# Mutating a nanobody against a DUF4417 protein

The target is a DUF4417 domain-containing protein from Veillonellaceae.

Target sequence: MNLWNMTNDRRTYLNLQYGRFHGVGKYDIPELKRQKIKLPEKWIGFNEVNTYKGECTQTGVHFFLDDYQFERIWNRPTVYVKQLSKFSLVATPDFSLYSDYPVAMQIWNHYRKQWLGTYWQTYGISVIPTVSWSNKNSFLWFFDGVPKDSPVILSTVGLGNNREAWKAFYEGWNAMKRCCHPSEVLIYKGKKSILFSRSR

Starting nanobody binder, numbered sequentially along its chain: QVQLQESGGGLVQPGGSLRLSCAASGSLSSLVGMGWYRQPPGKQREWVATITGKGKEVYADSVKGRFAISRDNAKNTVYLQMNDLKPEDTAVYYCNALPSSSLSWGQGTQVTVSS

Computed backbone of the complex, before any changes:
Amino acid sequence: MNLWNMTNDRRTYLNLQYGRFHGVGKYDIPELKRQKIKLPEKWIGFNEVNTYKGECTQTGVHFFLDDYQFERIWNRPTVYVKQLSKFSLVATPDFSLYSDYPVAMQIWNHYRKQWLGTYWQTYGISVIPTVSWSNKNSFLWFFDGVPKDSPVILSTVGLGNNREAWKAFYEGWNAMKRCCHPSEVLIYKGKKSILFSRSR
Amino acid sequence: QVQLQESGGGLVQPGGSLRLSCAASGSLSSLVGMGWYRQPPGKQREWVATITGKGKEVYADSVKGRFAISRDNAKNTVYLQMNDLKPEDTAVYYCNALPSSSLSWGQGTQVTVSS
Repeated sequence: MNLWNMTNDRRTYLNLQYGRFHGVGKYDIPELKRQKIKLPEKWIGFNEVNTYKGECTQTGVHFFLDDYQFERIWNRPTVYVKQLSKFSLVATPDFSLYSDYPVAMQIWNHYRKQWLGTYWQTYGISVIPTVSWSNKNSFLWFFDGVPKDSPVILSTVGLGNNREAWKAFYEGWNAMKRCCHPSEVLIYKGKKSILFSRSR
Repeated sequence: QVQLQESGGGLVQPGGSLRLSCAASGSLSSLVGMGWYRQPPGKQREWVATITGKGKEVYADSVKGRFAISRDNAKNTVYLQMNDLKPEDTAVYYCNALPSSSLSWGQGTQVTVSS
């Protein structure tokens, strides 16, 4: 059966009906467009976007939340475009990379976040890539589609006092710096302040 | 419940120009903007250009510098000026209001670039 010749109903799955964007790397990962990004001082989580009463044009939206709090953005991406477009900057979703999951599922989560970012860019939304990694094998594909010489955002929440976790974090940090040469790195530390780090 | 009507398609030689129109009727109160899309023969629909409610213009790399999107708010109409047309621009062109909770596509307007 030729799935592409079935009715448009087959092509309405997995968000392909809303766009198929230029992909890069071995797995055809959507490539985010480089944008001139002004980093906001105020940030809220995606879980707060519908109730936020502050100045959206000076506020960024992040996804450092449990996946269940934002999975709906993948399932119904058109529903949230209007609300997200009010904000000055939107981070790509932080879909989890669990190192004990099949690699295909990890790549799928990277694809989904990159697809959502490129989708938002077609609506004129300013987007900052959320970067993360699982194990050393993810370095082969995880930075595909992340624009070079541009800001990125990441989280250190959950590392705690675990030295092995910090060692794995710094291995990915070094790979990210080598691959992407970010102009700035925003670090989410939970309820503590976000710490900026500039690439050399 | 926005009704969309594309027009302005036709047959044109390579290097030629066309101007597409997208007239919208119905409620536009929820619009982020309006966009143009195209479906080349045998391919999936792809995004071409967007104009937001604030007038920001965004283009796909394949058309940047050749296509220009504009808007007439009084007429609820968006235009796509297509210059320096190439055979790969051959497609059915659709417009759509942004955002929509249900994707509603019109019949589109055929653009054919051929000698």

Every structure and binding effect here comes from a computer model's assessment of the interface, not from measurement.

## The loops facing target K82 and T122–G124

Do T50S and L98I strengthen the binding of the starting nanobody, our first parent sequence?

Result: No, predicted binding gets weaker. In the parent, T50 in CDR2 rests against target T122 and hydrogen-bonds to its backbone, while L98 in CDR3 lies against target Y123. Serine lacks threonine's methyl group and isoleucine branches earlier than leucine, so either could loosen the fit. The mutant has no reliable placement on the target.

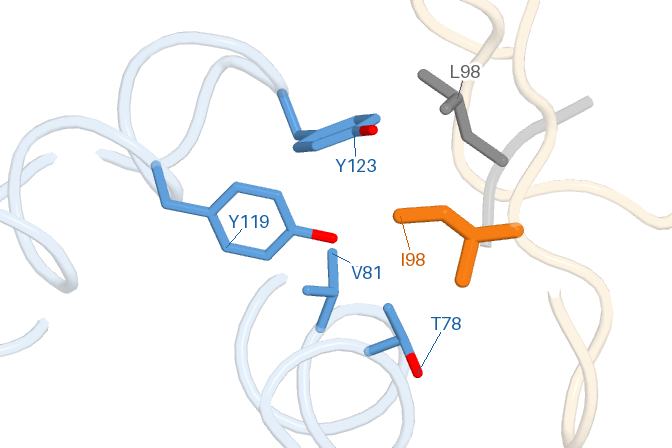
L98I near target T78, V81, Y119 and Y123, with the old side chain gray, the new one orange and target residues blue. Dashes in these pictures mark polar contacts in a single prediction; only those that persist from model to model count as bonds in the text.

Is V32L with S101T a favourable change?

Result: No, it is predicted to be unfavourable. V32 in CDR1 leans on target K82, whereas S101 in CDR3 has no lasting partner. Both mutations are conservative, yet the mutant's position becomes uncertain, and the contacts do not explain why.

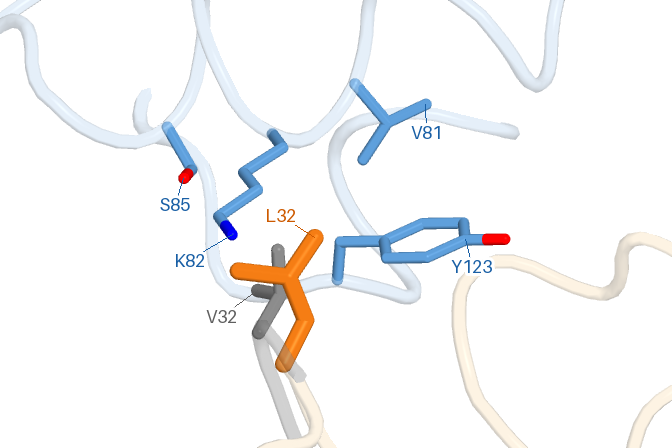
V32L beside target V81, K82, S85 and Y123.

In which direction do S30R and K56R move binding?

Result: Downward: modelled binding deteriorates. S30 in CDR1 grazes target K82, so arginine there might meet a like charge. K56 in CDR2 lies against target G124 and hydrogen-bonds to its backbone, an arrangement that arginine's broader tip may not reproduce. No dependable pose emerges to test either idea.

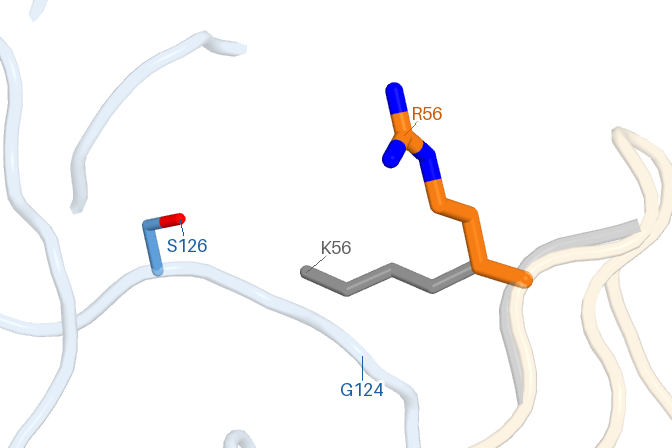
K56R near target G124 and S126, with the mutant overlaid on the parent's pose.

Does combining T50V and Y59M tighten binding?

Result: No, binding is expected to weaken, and the model cannot place the mutant with confidence. Valine keeps the shape of T50 but lacks the hydroxyl that bonds to target T122. Y59 in CDR2 bonds to target K33 through its backbone, which methionine retains, so the lost hydroxyl at position 50 is a plausible but unproven cause.

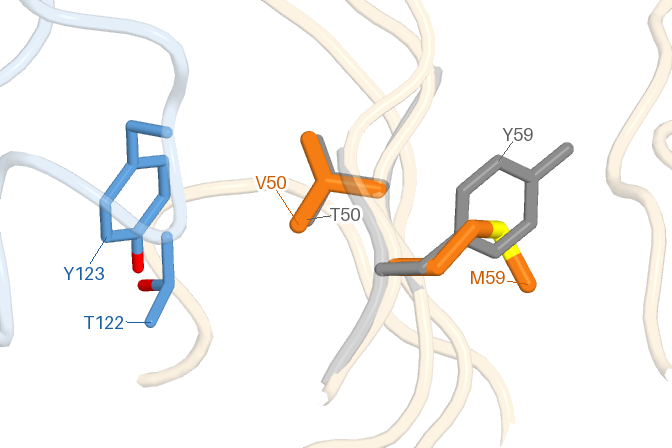
T50V and Y59M with target T122 and Y123, superimposed on the parent's pose.

Would you call V32N with P99Y favourable?

Result: No, the prediction is unfavourable. Asparagine puts a polar amide where V32 meets target K82. P99 only brushes target T78 and K82, but replacing proline with tyrosine adds bulk and frees the CDR3 backbone. Either might account for the uncertain pose.

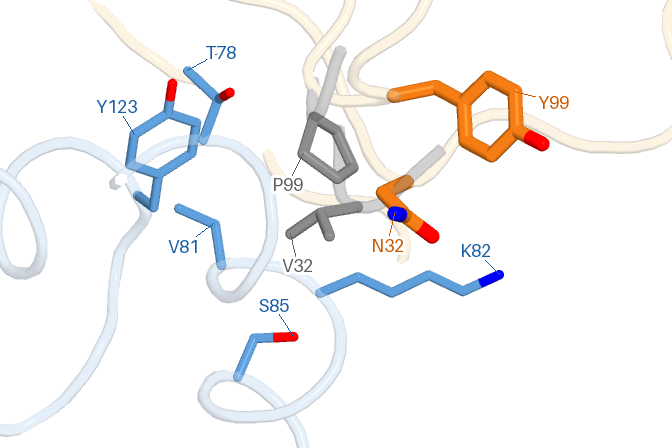
V32N and P99Y with target T78, V81, K82, S85 and Y123, laid onto the parent's pose.

Which way does binding go with L98T and S100Q?

Result: Downward, according to the model, which finds no convincing pose. Threonine is shorter and more polar than L98, and probably covers the ring of target Y123 less well. Glutamine also lengthens CDR3 residue S100, which only skims target T78.

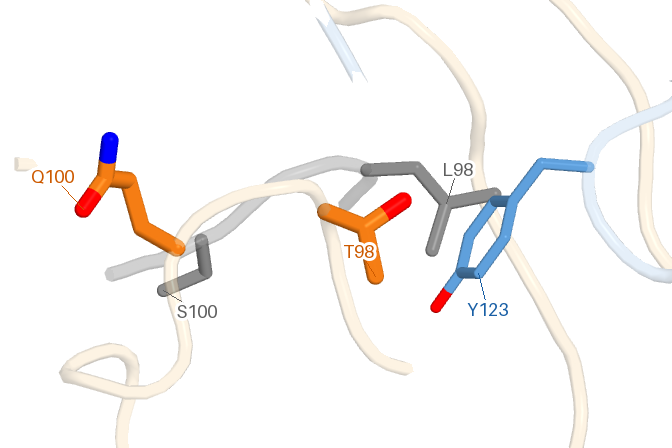
L98T and S100Q with target Y123.

## The edges of the interface

Do Y59E and L103R strengthen binding?

Result: No, computed binding gets weaker. Glutamate at position 59 might seem a good partner for target K33, but the parent's bond there uses the binder's backbone. Arginine replaces the nonpolar CDR3 residue that sits against target Q17 and Y18. With the pose unresolved, no new charge pairing can be established.

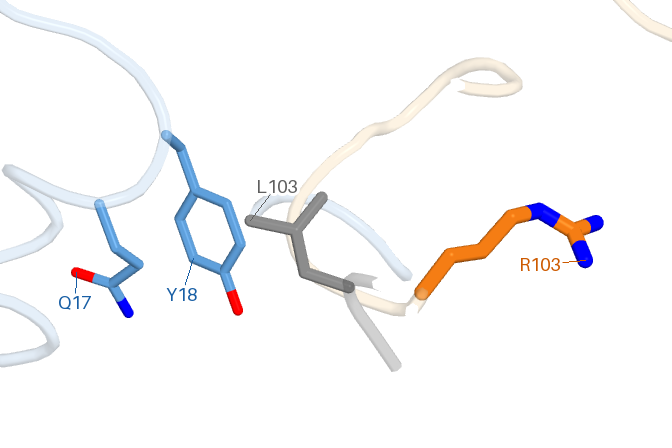
L103R near target Q17 and Y18, overlaid on the parent's pose.

Is V58N with S101R good for binding?

Result: No, the pair is predicted to be harmful. V58 in CDR2 makes only glancing contact with target Q121 and G124, and S101 has no steady partner. Such sparse contacts do not explain why the mutant loses a well-defined position.

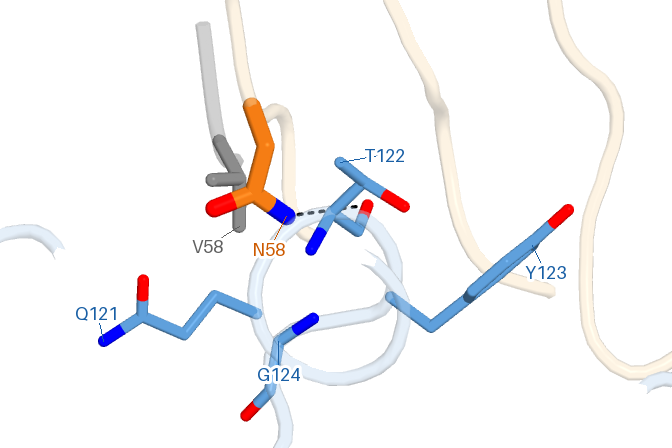
V58N beside target Q121, T122, Y123 and G124.

What direction does binding take with E57T and S101R?

Result: Downward: predicted binding declines, again without a trustworthy pose. Neither E57 in CDR2 nor S101 touches the target consistently. S101R is shared with the previous mutant, but it is never tested alone, so the cause stays open.

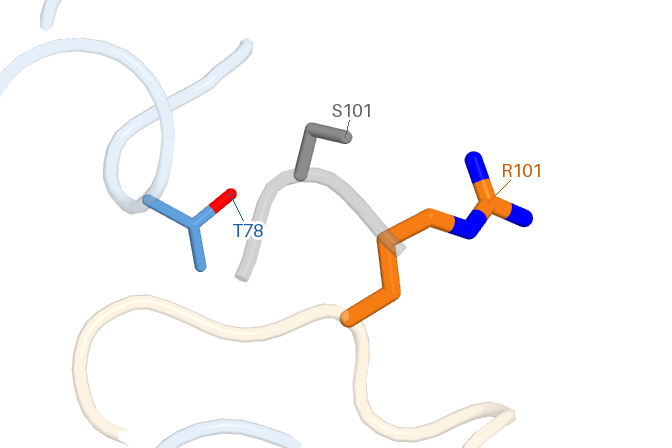
S101R near target T78, superimposed on the parent's pose.

Do K56Q and S101A improve binding?

Result: No, modelled binding is weaker and the placement is unclear. Glutamine can donate a hydrogen bond, but it is shorter than K56 and uncharged, so it may hold the backbone of target G124 less well. Alanine removes a hydroxyl with no regular partner. The parent sequence is still the starting design.

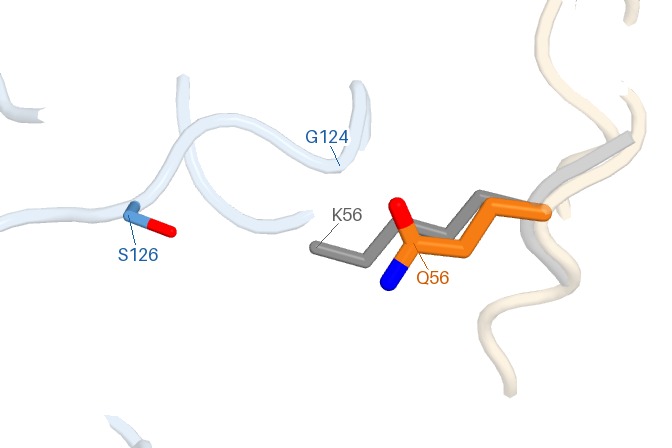
K56Q near target G124 and S126, laid onto the parent's pose.

## CDR1, CDR3 and the target's T78–K82 helix

Is V32W with S100D a favourable change?

Result: Yes, it is predicted to be highly favourable. Where V32 meets only target K82, the broad ring of W32 covers V81, K82, S85 and Y123. D100, like the serine before it, just grazes target T78. The pose shifts, bringing binder V58 against target T122 and binder L98 against target T78. Wider nonpolar contact may help, though the two mutations cannot be separated. This mutant becomes the parent sequence.

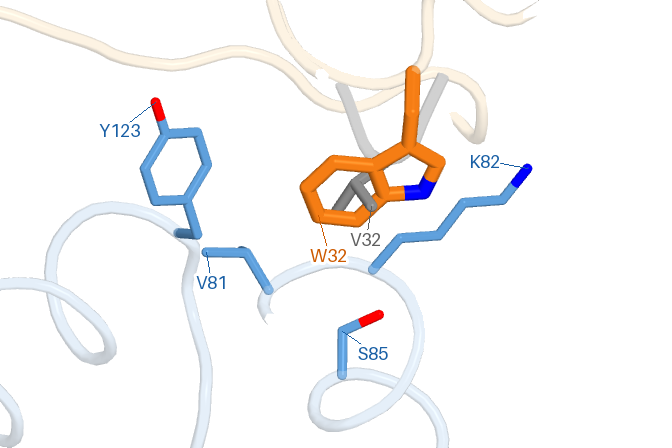
V32W among target V81, K82, S85 and Y123.

In which direction do W32F and S102D move binding?

Result: Neither: predicted binding stays about the same. F32 reaches the same target residues as tryptophan. In CDR3, S102 lies against target Y18, whereas D102 gives that up and only brushes target T78. Binder D100 gains a salt bridge to target K82, so gain and loss may cancel. The parent is kept.

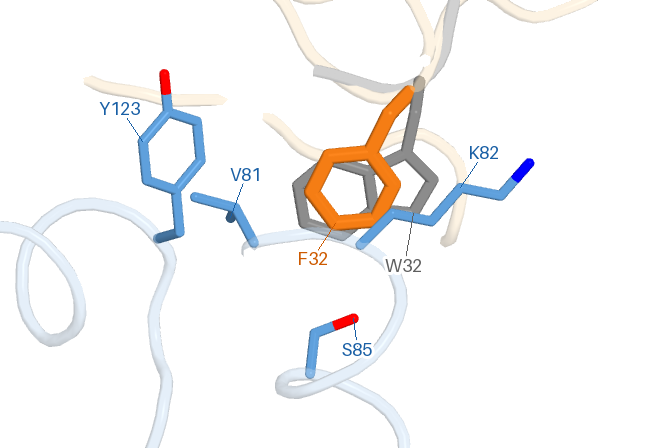
W32F among target V81, K82, S85 and Y123.

Do D100N and L103R strengthen binding?

Result: No, binding is expected to be far weaker, with no reliable pose. In this parent, D100 hardly touches target T78 and L103 has no stable contact, so direct contacts do not explain the drop. Removing a negative charge and adding a positive one may be unwelcome near target K82.

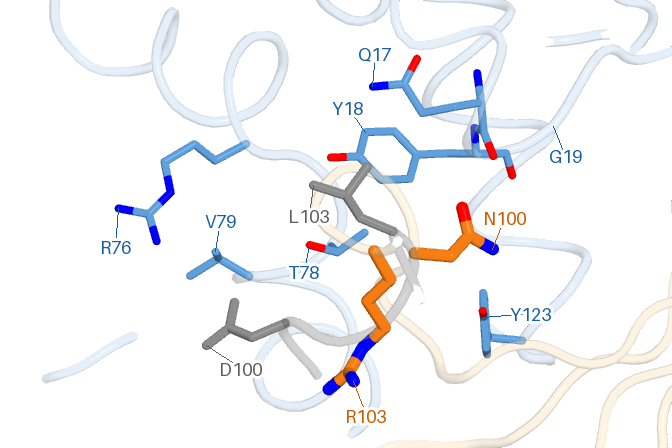
D100N and L103R with target Q17, Y18, G19, R76, T78, V79 and Y123, overlaid on the parent's pose.

Would W32V with S102A be favourable?

Result: Yes, the model finds it strongly favourable. V32 loses target S85 but still meets V81, K82 and Y123, while A102 leaves target Y18. Target K82 now receives a hydrogen bond from binder S30 and a salt bridge from binder D100, and binder L103 settles against target T78. Binder V58 and L98 lose their close contacts with target T122 and T78, respectively.

The smaller side chains may let the loops gather around target K82, and an aromatic ring at position 32 is evidently dispensable. This mutant is the new parent sequence.

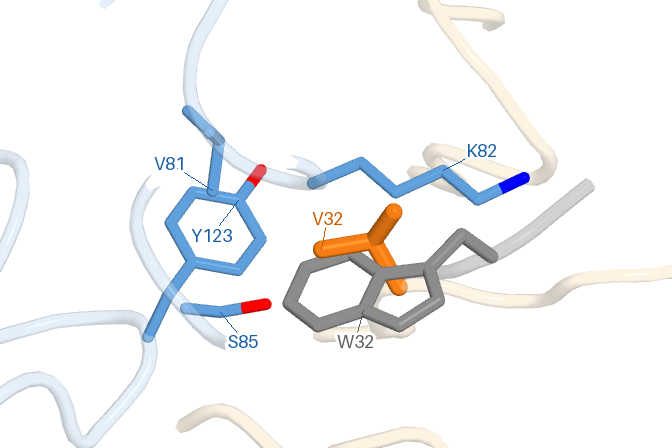
W32V among target V81, K82, S85 and Y123.

Which way does binding go with L98A and D100L?

Result: Sharply downward in the prediction. L98 lies against target V81 and Y123, but alanine only grazes Y123. L100 trades the salt bridge to target K82 for contact with target Y18 and a backbone hydrogen bond to target Y119.

The pose shifts: binder S30 loses its bond to target K82, and binder V32 leaves target V81 and K82. New contacts form from binder V32's backbone to target Y123, binder V58 to target G124 and binder P99 to target V81, but they apparently cannot compensate.

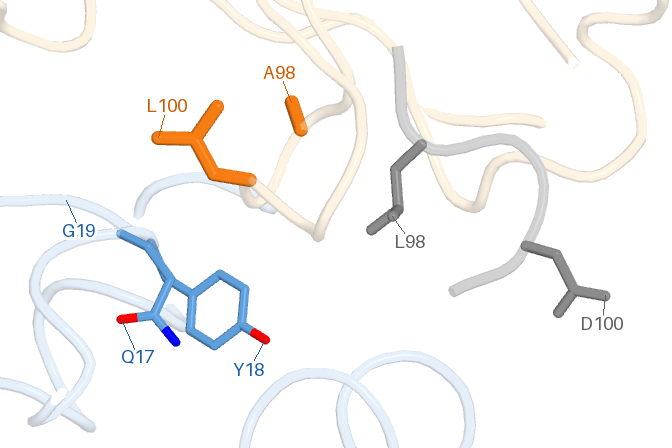
D100L and L98A with target Q17, Y18 and G19, showing the parent laid onto the mutant's pose.

Do V58I and D100G tighten binding?

Result: No, computed binding gets much weaker and the pose is uncertain. Isoleucine enlarges V58, which only skims target Q121, T122 and G124. Glycine removes the carboxylate that pairs with target K82 and makes CDR3 more flexible, which seems the likelier cause.

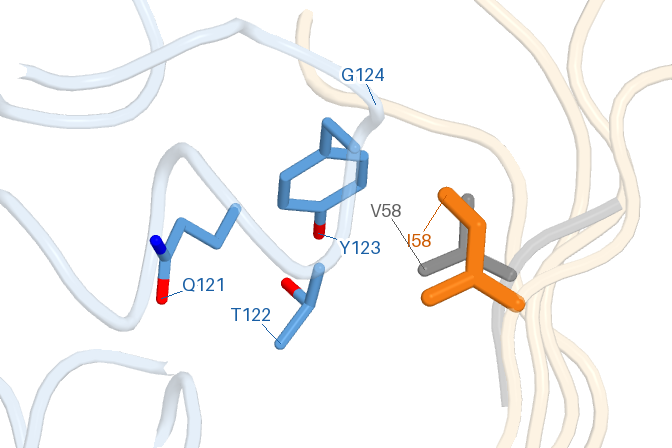
V58I beside target Q121, T122, Y123 and G124.

Is P99K with S101K a favourable change?

Result: Yes, it is predicted to be favourable. Neither P99 nor K99 holds a steady contact. K101, like S101 in the parent, rests on target V79 and hydrogen-bonds through its backbone to target T78. These unchanged contacts do not explain the gain, although loop shape or overall charge might contribute. Both mutations are kept.

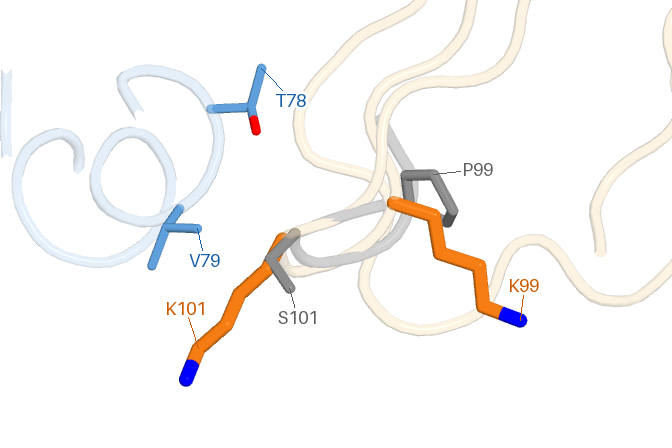
S101K and P99K with target T78 and V79.

## The whole interface

The best design carries P99K, S100D, S101K and S102A, with valine restored at position 32. Its predicted binding is far better than that of the starting nanobody, and its interface is modelled with confidence.

Final sequence: QVQLQESGGGLVQPGGSLRLSCAASGSLSSLVGMGWYRQPPGKQREWVATITGKGKEVYADSVKGRFAISRDNAKNTVYLQMNDLKPEDTAVYYCNALKDKALSWGQGTQVTVSS

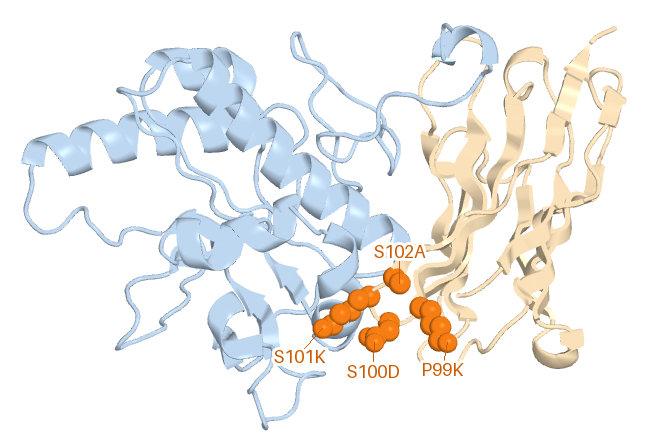
The final complex, with the target pale blue, the binder pale orange and side chains that differ from the start as orange spheres.

## What this target wants from a binder

The predictions favour surrounding target K82 with an acidic residue at binder position 100, a small hydrogen-bonding serine at 30 and a nonpolar side chain at 32. Valine serves there in the best design, though aromatic rings also fit. Leucine is preferred at 98, against target T78, V81 and Y123, and at 103, against target Y18 and T78. CDR3 accommodates lysines at 99 and 101 and alanine at 102.

In CDR2, the model favours keeping T50 and K56, which hydrogen-bond to the backbone of target T122 and G124, while T52 rests on target Y123. The framework contributes too: binder W47 lies against target F21 and T122, binder Q44 and the backbone of R45 engage target R20, and binder D61 pairs with target K33. Those framework residues and T52 remain untested by mutation.

Because all mutations come in pairs, single-residue lessons are inferences. The predictions argue against removing the acid at 100, shortening or reshaping L98, replacing T50 or K56 even conservatively, and placing arginine at 103.